# Antibody contacts on a Megasphaera helix-turn-helix protein

A glutamate on one of the target's helices was the most distinctive residue of this site, a negative charge approached by both chains of an antibody Fv. The target was a DNA-binding helix-turn-helix protein from Megasphaera, possibly a single domain of it. All structures and binding outcomes here were computed, not measured.

Target: MPKVNLEFIKKRRKELHITQAEMATALGLSSSSGYNHYENGNRRFTANIMPMMAKILKCSIENLYT

Starting Fv: VH: EVQLVESGGGLVQPGGSLRLSCAASGFIEDYLFLSWVRQAPGKGLEWVATITVEVGITYYLDSVKGRFTISRDSSKNTLYLQMNSLRAEDTAVYYCAPLGSTESSYWGQGTLVTVSS VL: DIQMTQSPSSLSASVGDRVTITCKASQNINKNLAWYQQKPGKAPKTLIYLASKLQTGVPSRFSGSGSGTDFTLTISSLQPEDFATYFCLQKEIIPFTFGQGTKVEIK

In silico complex, binder last:
């Protein structure tokens, strides 16, 4: 069963110079804390968020999984 | 580098409507979101609305919610602000601002909207 | 909503002076603050993002610092082209909010 690759997501976001607050705004989340819970593994990314993540991070959806 | 050019400002009576445009001359897909920011004459800056580029989520200042609509046309590389039910306090220079990108420091030059009887 | 309070509202300075402008947020915005420069009749220009990171093409005499609620923009040696109005912006929480601006004038 593939898992969300949190290390890739964090690294790619930083490579693109996107802040967690900017990710939150771009994903329709209320604050950087809301996004941080996803990126640190405290909350699972939803199926609706994953396609948006791929677009924002300029990668394939497959890149988001191990 | 993306250049942003606003247009569509003008003089309008209270209760009237205007549609502002912001034409981009580069890849706006490199932006996370684009915004309208306004500045009343001799006053400070006020955020008005934001649209996210990839998903199209919209956000509005409370005082304009229900009256203004932000949108974009990716085929024309253009951001819009439809302004309805205009009030005197909406009088300002309106800027197209790339608040969702660290790669660009340049806003548009602005378009003046005057709401006056 | 988060209120951003800039100090001072205006200041007079000479070329070569060290200039310090502050912004205070009404609640924690982490480091999600940007600084903008606006010259009369011109659009704003980004100087600093993420509180302390210098935007490409901005001279190194500009610097930013702070986290949480208290933020500072410093111009180490004021130049003739630096006479302008400066604004801070928080991007932690919608609605995004600007400080009221600081006008830097020639003495």
């Amino acid at each position: 069963m593939p898992k969300v690759n949190l290390e890739f997501i964090k690294k790619r976001r930083k490579e693109l110079h996107i802040t967690q607050a900017e990710m939150a705004t771009a994903l329709g989340l209320s604050s950087s804390s809301g996004y941080n819970h996803y990126e640190n593994g405290n909350r699972r990314f939803t199926a609706n968020i994953m396609p948006m993540m791929a677009k924002i991070l300029k990668c394939s959806i497959e890149n988001l999984y191990t | 580098e993306v250049q942003l050019v606003e247009s569509g400002g003008g003089l309008v009576q209270p209760g009237g409507s205007l549609r502002l445009s912001c034409a981009a001359s580069g890849f706006i897909e490199d932006y996370l979101f684009l915004s309208w920011v306004r500045q009343a004459p001799g006053k400070g800056l006020e955020w008005v609305a934001t649209i996210t580029v990839e998903v199209g989520i919209t956000y509005y200042l409370d005082s304009v919610k229900g009256r203004f609509t932000i949108s974009r046309d990716s085929s024309k590389n253009t951001l819009y602000l439809q302004m309805n039910s205009l009030r005197a306090e909406d009088t300002a220079v309106y800027y197209c601002a790339p608040l969702g990108s660290t790669e660009s420091s340049y806003w548009g030059q602005g378009t003046l909207v005057t709401v006056s009887s | 909503d988060i209120q951003m309070t800039q100090s001072p509202s205006s200041l007079s300075a000479s070329v070569g002076d060290r200039v310090t402008i502050t912004c205070k947020a009404s609640q924690n915005i982490n480091k999600n603050l940007a600084w903008y420069q606006q010259k009369p009749g011109k659009a704003p220009k980004t100087l600093i993002y993420l509180a302390s990171k210098l935007q490409t093409g901005v001279p190194s005499r500009f610097s930013g610092s702070g986290s949480g609620t208290d933020f500072t923009l410093t111009i180490s040696s004021l130049q003739p082209e630096d006479f302008a109005t400066y604004f801070c912006l928080q991007k932690e929480i919608i609605p995004f909010t600007f400080g009221q601006g600081t006008k830097v004038e020639i003495k």

Numbering is sequential along each chain. Antibody residues are marked heavy or light, and unmarked residues belong to the target.

In the starting model, that glutamate, E22, formed a salt bridge with light K91 and lay against heavy L32 and F33. Heavy CDR-H2 covered A26, L27, M52 and K55, while the light chain met T19, A21 and S32. Each round was built on the best design so far and compared with it.

## The helix carrying E22

Round 1 tried heavy F33N/T102S. The CDR-H1 phenylalanine had rested on E22 and T25, and the CDR-H3 threonine had grazed H17 and E22. Predicted binding was weaker, and no reliable pose emerged. Losing the ring's broad surface was a plausible cause, though the substitutions were not separated.

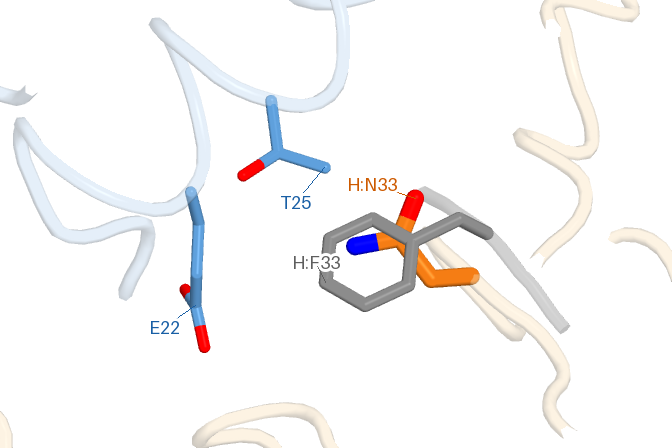
Heavy F33N beside E22 and T25, with the old side chain gray, the new one orange and target residues blue. Dashes in these pictures mark polar contacts in a single prediction; a bond that most other predictions lack is treated as absent in the text.

Round 2 made light N32F in CDR-L1, where the asparagine had packed against A21. The predicted effect was strongly negative. The complex could not be modelled with confidence, perhaps because a ring needed more room than this spot offered.

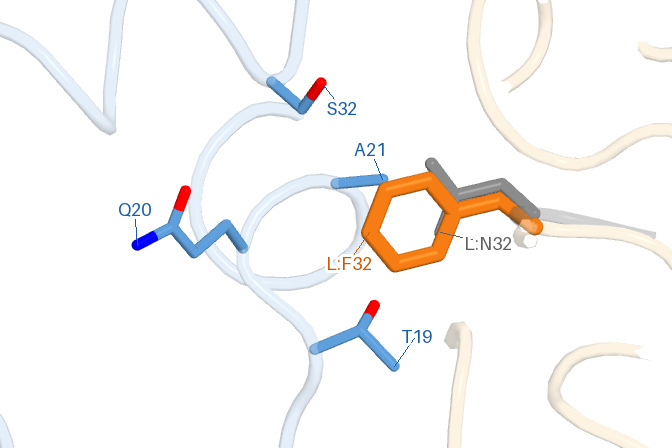
Light N32F laid onto the earlier pose, near T19, Q20, A21 and S32.

## CDR-H2 and the neighboring heavy loops

In round 3, heavy V55G removed a CDR-H2 side chain that had leaned on M52. Predicted binding became stronger, and the glycine was kept. It made no consistent target contact, and a backbone hydrogen bond between heavy E29 and K58 disappeared, so the contacts did not explain the gain.

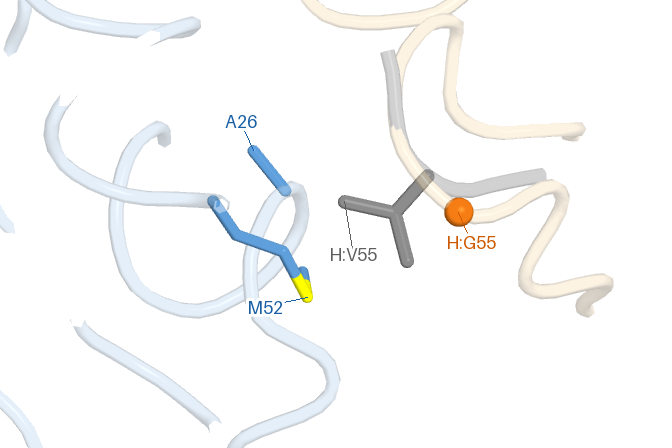
Heavy V55G near A26 and M52.

Round 4 paired heavy D30E/F33L in CDR-H1. The aspartate had formed a salt bridge with K58, and the phenylalanine had covered E22 and T25. The predicted effect was negative. The glutamate only brushed K58, and the leucine kept T25 but left E22. Either loss may have outweighed the new hydrogen bonds from heavy S101 to E22.

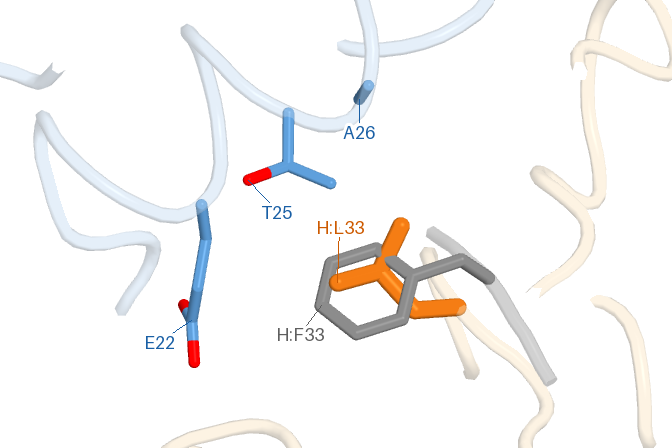
Heavy F33L beside E22, T25 and A26.

Heavy I57N/light Y49L came in round 5. The CDR-H2 isoleucine had lain against G28, while the framework tyrosine had hardly reached H17. Predicted binding was much weaker. With no dependable pose, neither the shorter reach at heavy 57 nor the lost light-chain ring could be singled out.

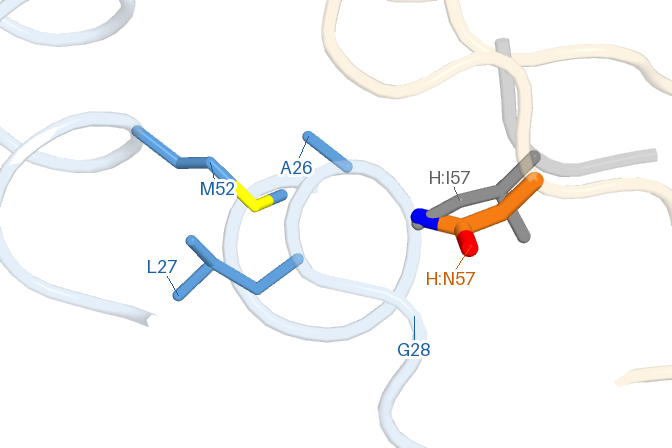
Heavy I57N near A26, L27, G28 and M52.

Round 6 introduced heavy D30N/T102R, replacing the salt-bridge partner of K58 and a threonine that by then packed on H17 and hydrogen-bonded to its backbone. The predicted effect was positive, and both substitutions were carried forward. The asparagine held K58 through a neutral hydrogen bond, and the arginine lay against H17. Its long side chain may have suited that loop, but this round could not apportion credit.

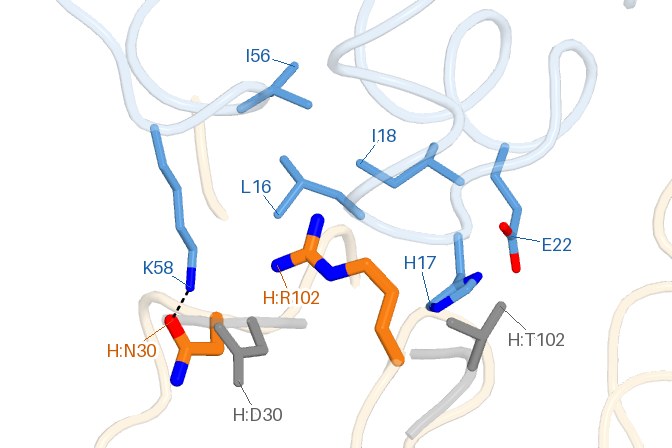
Heavy D30N/T102R among L16, H17, I18, E22, I56 and K58.

In round 7, heavy F33Y added a hydroxyl to the ring resting on T25. Predicted binding weakened sharply, leaving no trustworthy pose. So small an addition suggested a snug site with little tolerance for an extra polar group.

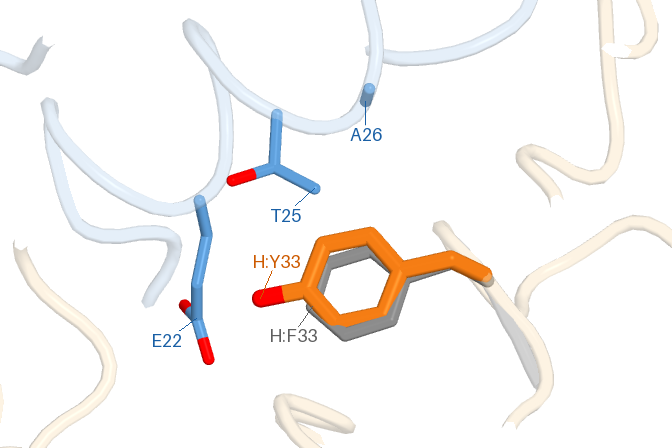
Heavy F33Y laid onto the earlier pose, beside E22, T25 and A26.

Round 8 tested heavy L32F/I57F. The leucine had contacted I18 and E22, and the isoleucine L27 and G28. Predicted binding came out weaker. The pose shifted, with heavy F32 additionally reaching A26 and I56, and heavy F57 lying on M52, K55 and I56. Heavy E54 gained a salt bridge to K58, while heavy Y59 left T25 for the A26 backbone. The added bulk may have displaced a better-fitting arrangement.

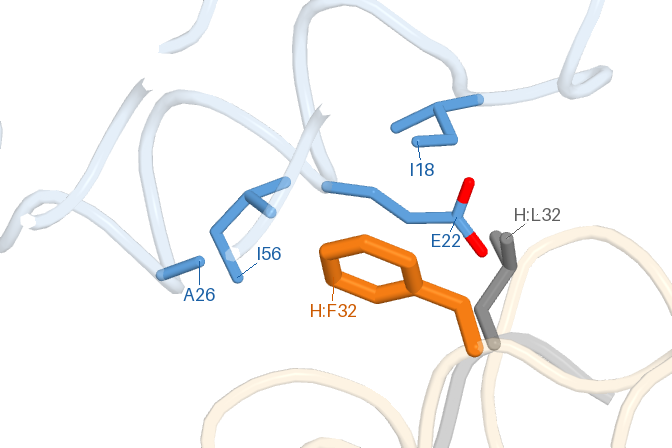
Heavy L32F near I18, E22, A26 and I56, with the old binder laid onto the new pose.

Round 9 combined heavy I57R/light F96W. The isoleucine had sat on L27 and G28, and the CDR-L3 phenylalanine had skimmed T25. Predicted binding was stronger, so both stayed. The arginine packed against G28, and the tryptophan still only skimmed T25. Elsewhere, heavy F33 reached A26 and heavy S101 hydrogen-bonded to E22. Better seating on the helix was a possible reason, attributable to neither substitution alone.

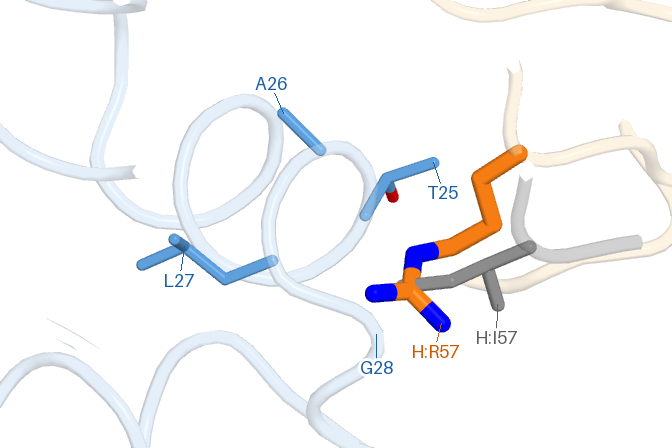
Heavy I57R beside T25, A26, L27 and G28.

In round 10, heavy G55W/light K91G replaced a glycine in faint contact with M52 and a CDR-L3 lysine then only grazing A21 and E22. The predicted effect was markedly negative. The tryptophan spread over P51, M52 and K55, light G91 scarcely met A21, and heavy S101 lost its bonds to E22. Excess bulk, the removal of a positive charge near E22, or both could have been responsible.

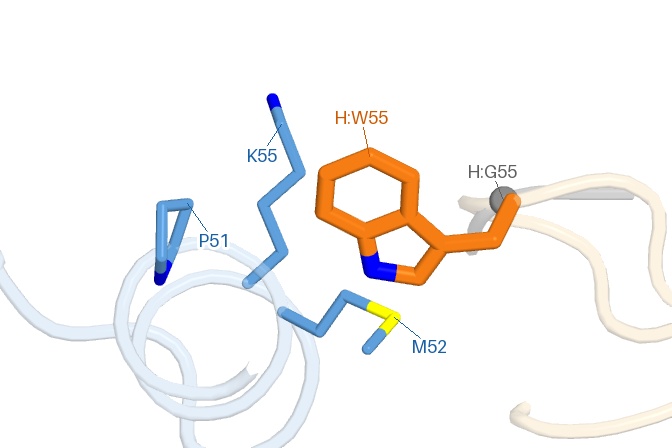
Heavy G55W near P51, M52 and K55.

Round 11 made heavy G55I at the same glycine beside M52. This had a positive predicted effect and became the best design so far. The isoleucine packed against M52 and I56, apparently reaching hydrophobic surface that the original valine had missed. Heavy R57 gained hydrogen bonds to the A26 and L27 backbone, and light E92 to that of S32, although heavy E54 left K55 and light N32 lost a bond to T19.

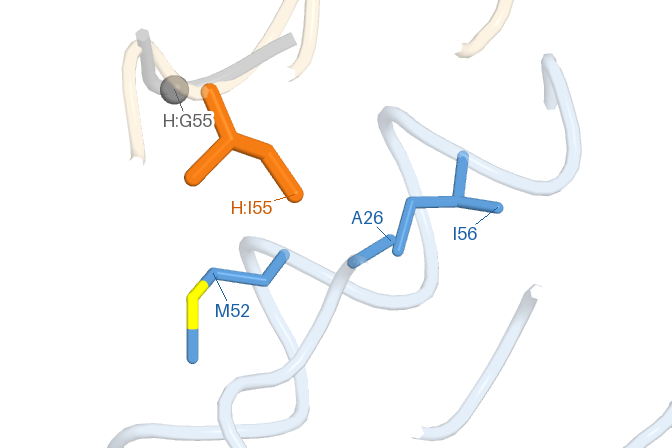
Heavy G55I beside A26, M52 and I56.

## The A21–A26 face and the H17 loop

Round 12 placed a charge against A21 with light N32D, where the asparagine had been packing. Predicted binding was essentially unchanged, and the asparagine was retained. Aspartate made the same contact. Taken with the phenylalanine result, this suggested that size mattered more than charge here.

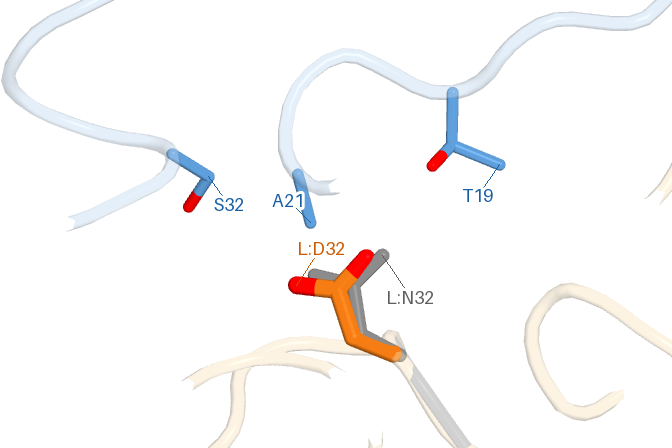
Light N32D near T19, A21 and S32.

In round 13, heavy L32S shortened a side chain that by then spanned I18, E22, A26 and I56. Predicted binding was far weaker. Serine made only glancing contact with I18 and E22. Despite some new CDR-H2 packing, heavy F33 lost A26, heavy R102 lost its packing on L16, and the light K91 salt bridge to E22 broke. The leucine had probably filled a hydrophobic hollow and steadied its neighbors.

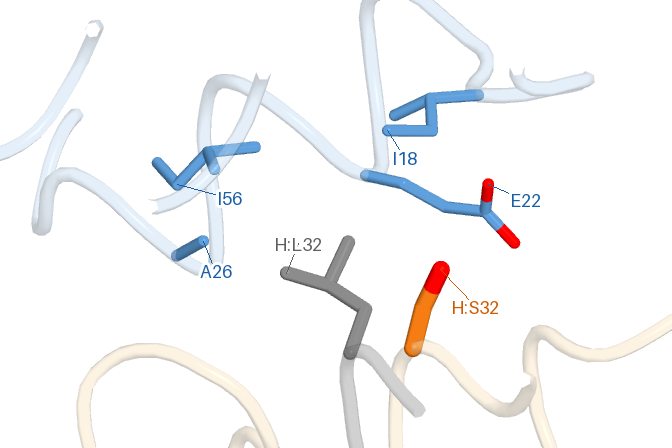
Heavy L32S among I18, E22, A26 and I56.

Round 14 tried heavy F33R, replacing the ring over E22, T25 and A26. The predicted effect was negative and large. Arginine formed a salt bridge with E22 and a hydrogen bond with T25, but missed A26, and heavy L32 came away from A26 and I56. The polar bonds apparently could not replace a flat, nonpolar fit.

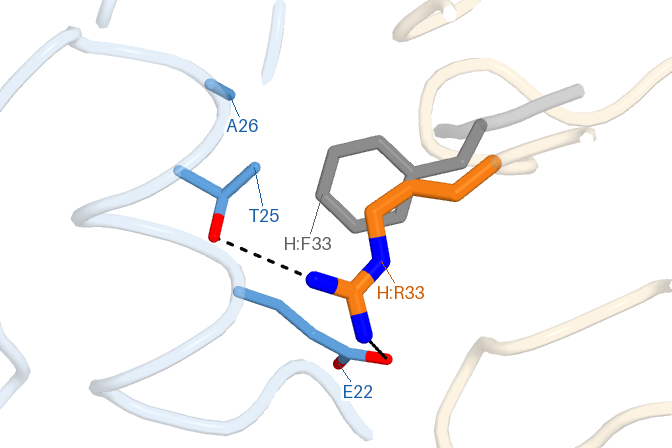
Heavy F33R beside E22, T25 and A26.

Heavy R102L followed in round 15. The arginine had lain along L16 and H17 and hydrogen-bonded to the L16 backbone. Predicted binding was weaker. Leucine made only slight contact with either residue, suggesting that this loop called for reach and a polar tip.

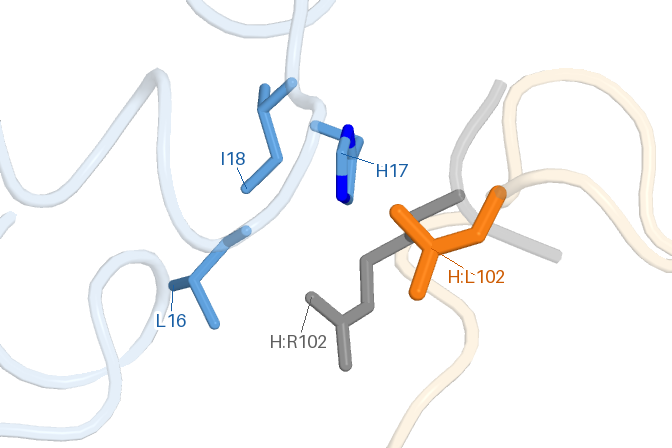
Heavy R102L near L16, H17 and I18.

Round 16 made heavy T52V in CDR-H2, exchanging a hydroxyl for a methyl on a residue packed against A26. The predicted effect was positive, and the valine was adopted. It kept that contact, and its nonpolar surface probably matched alanine better. Heavy I55 also reached K55. The gain came even though heavy L32 left E22 and A26, and heavy R102 lost its L16 backbone bond and approached the like-charged K58.

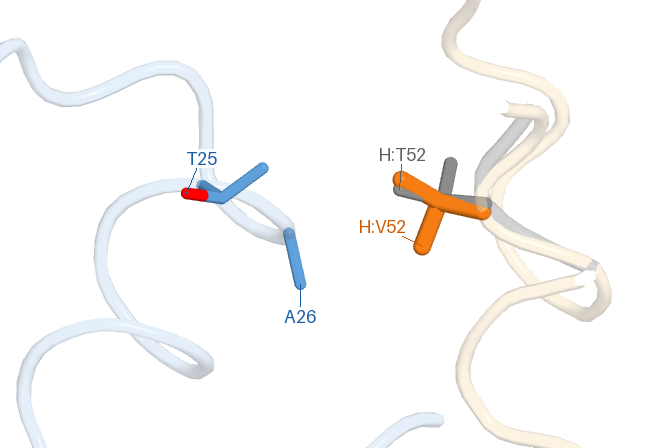
Heavy T52V beside T25 and A26.

In round 17, heavy L32F/V52W enlarged the leucine on I18 and I56 and the valine on A26. Predicted binding was substantially weaker. The phenylalanine added E22 and the tryptophan added I56, but heavy F33 lost A26, heavy I55 lost I56 and heavy R57 lost G28. Together, the rings seemed to crowd out their neighbors.

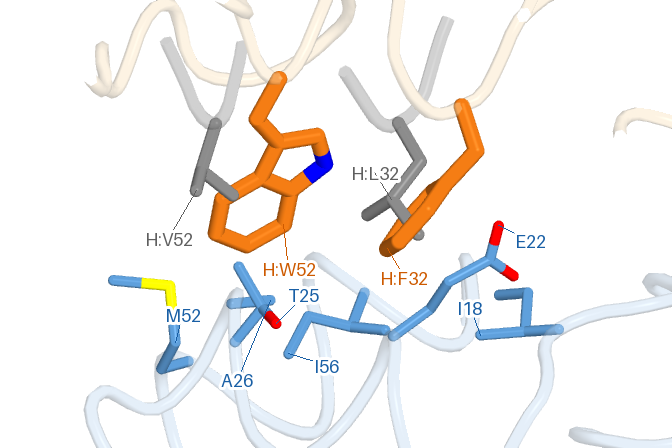
Heavy L32F/V52W among I18, E22, T25, A26, M52 and I56.

## E22 and the S32 edge

Round 18 tested heavy G100T/light N30F. The CDR-H3 glycine had grazed E22, and the CDR-L1 asparagine had hydrogen-bonded to S32. The predicted effect was neutral, and neither was kept. Threonine remained marginal to E22, phenylalanine only brushed S32 and S33, and heavy R102 was no longer close to K58. Either these positions mattered little or opposing effects cancelled.

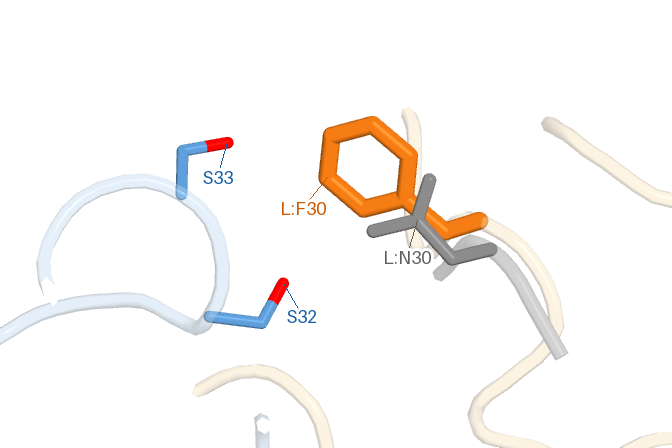
Light N30F near S32 and S33.

## The whole interface

The best design overall came from round 16, carrying heavy D30N/T52V/V55I/I57R/T102R and light F96W. Its interface was modelled confidently, and its predicted binding was much stronger than that of the starting Fv.

Final Fv: VH: EVQLVESGGGLVQPGGSLRLSCAASGFIENYLFLSWVRQAPGKGLEWVATIVVEIGRTYYLDSVKGRFTISRDSSKNTLYLQMNSLRAEDTAVYYCAPLGSRESSYWGQGTLVTVSS VL: DIQMTQSPSSLSASVGDRVTITCKASQNINKNLAWYQQKPGKAPKTLIYLASKLQTGVPSRFSGSGSGTDFTLTISSLQPEDFATYFCLQKEIIPWTFGQGTKVEIK

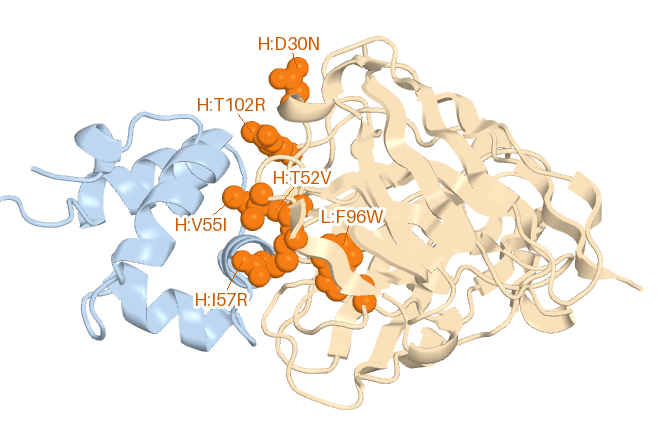
The final complex, with the target pale blue, the binder pale orange and side chains that differ from the start as orange spheres.

The predictions favored closely sized nonpolar side chains at the center: phenylalanine at heavy 33 over E22, T25 and A26, leucine at heavy 32 against I18 and I56, valine at heavy 52 on A26, and isoleucine at heavy 55 on M52, K55 and I56.

Around that core, they favored long polar side chains, with arginine at heavy 102 along L16 and H17 and, though introduced only in a pair, at heavy 57 by the A26–G28 backbone. Light 32 suited a small residue against A21, neutral or acidic. In the best model, light K91 and heavy S101 bonded to E22, heavy Y59 to the T25 backbone, heavy E54 to K58 and light E92 to S32, although none of these was tested alone.

The predictions argued against replacing heavy F33, even with tyrosine or a salt-bridging arginine, against serine at heavy 32 or leucine at heavy 102, and against a ring at light 32. New aromatics at heavy 32, 52, 55 and 57 also accompanied weaker predicted binding, always in paired substitutions. Extra contacts made by one residue were a poor guide when its neighbors lost theirs.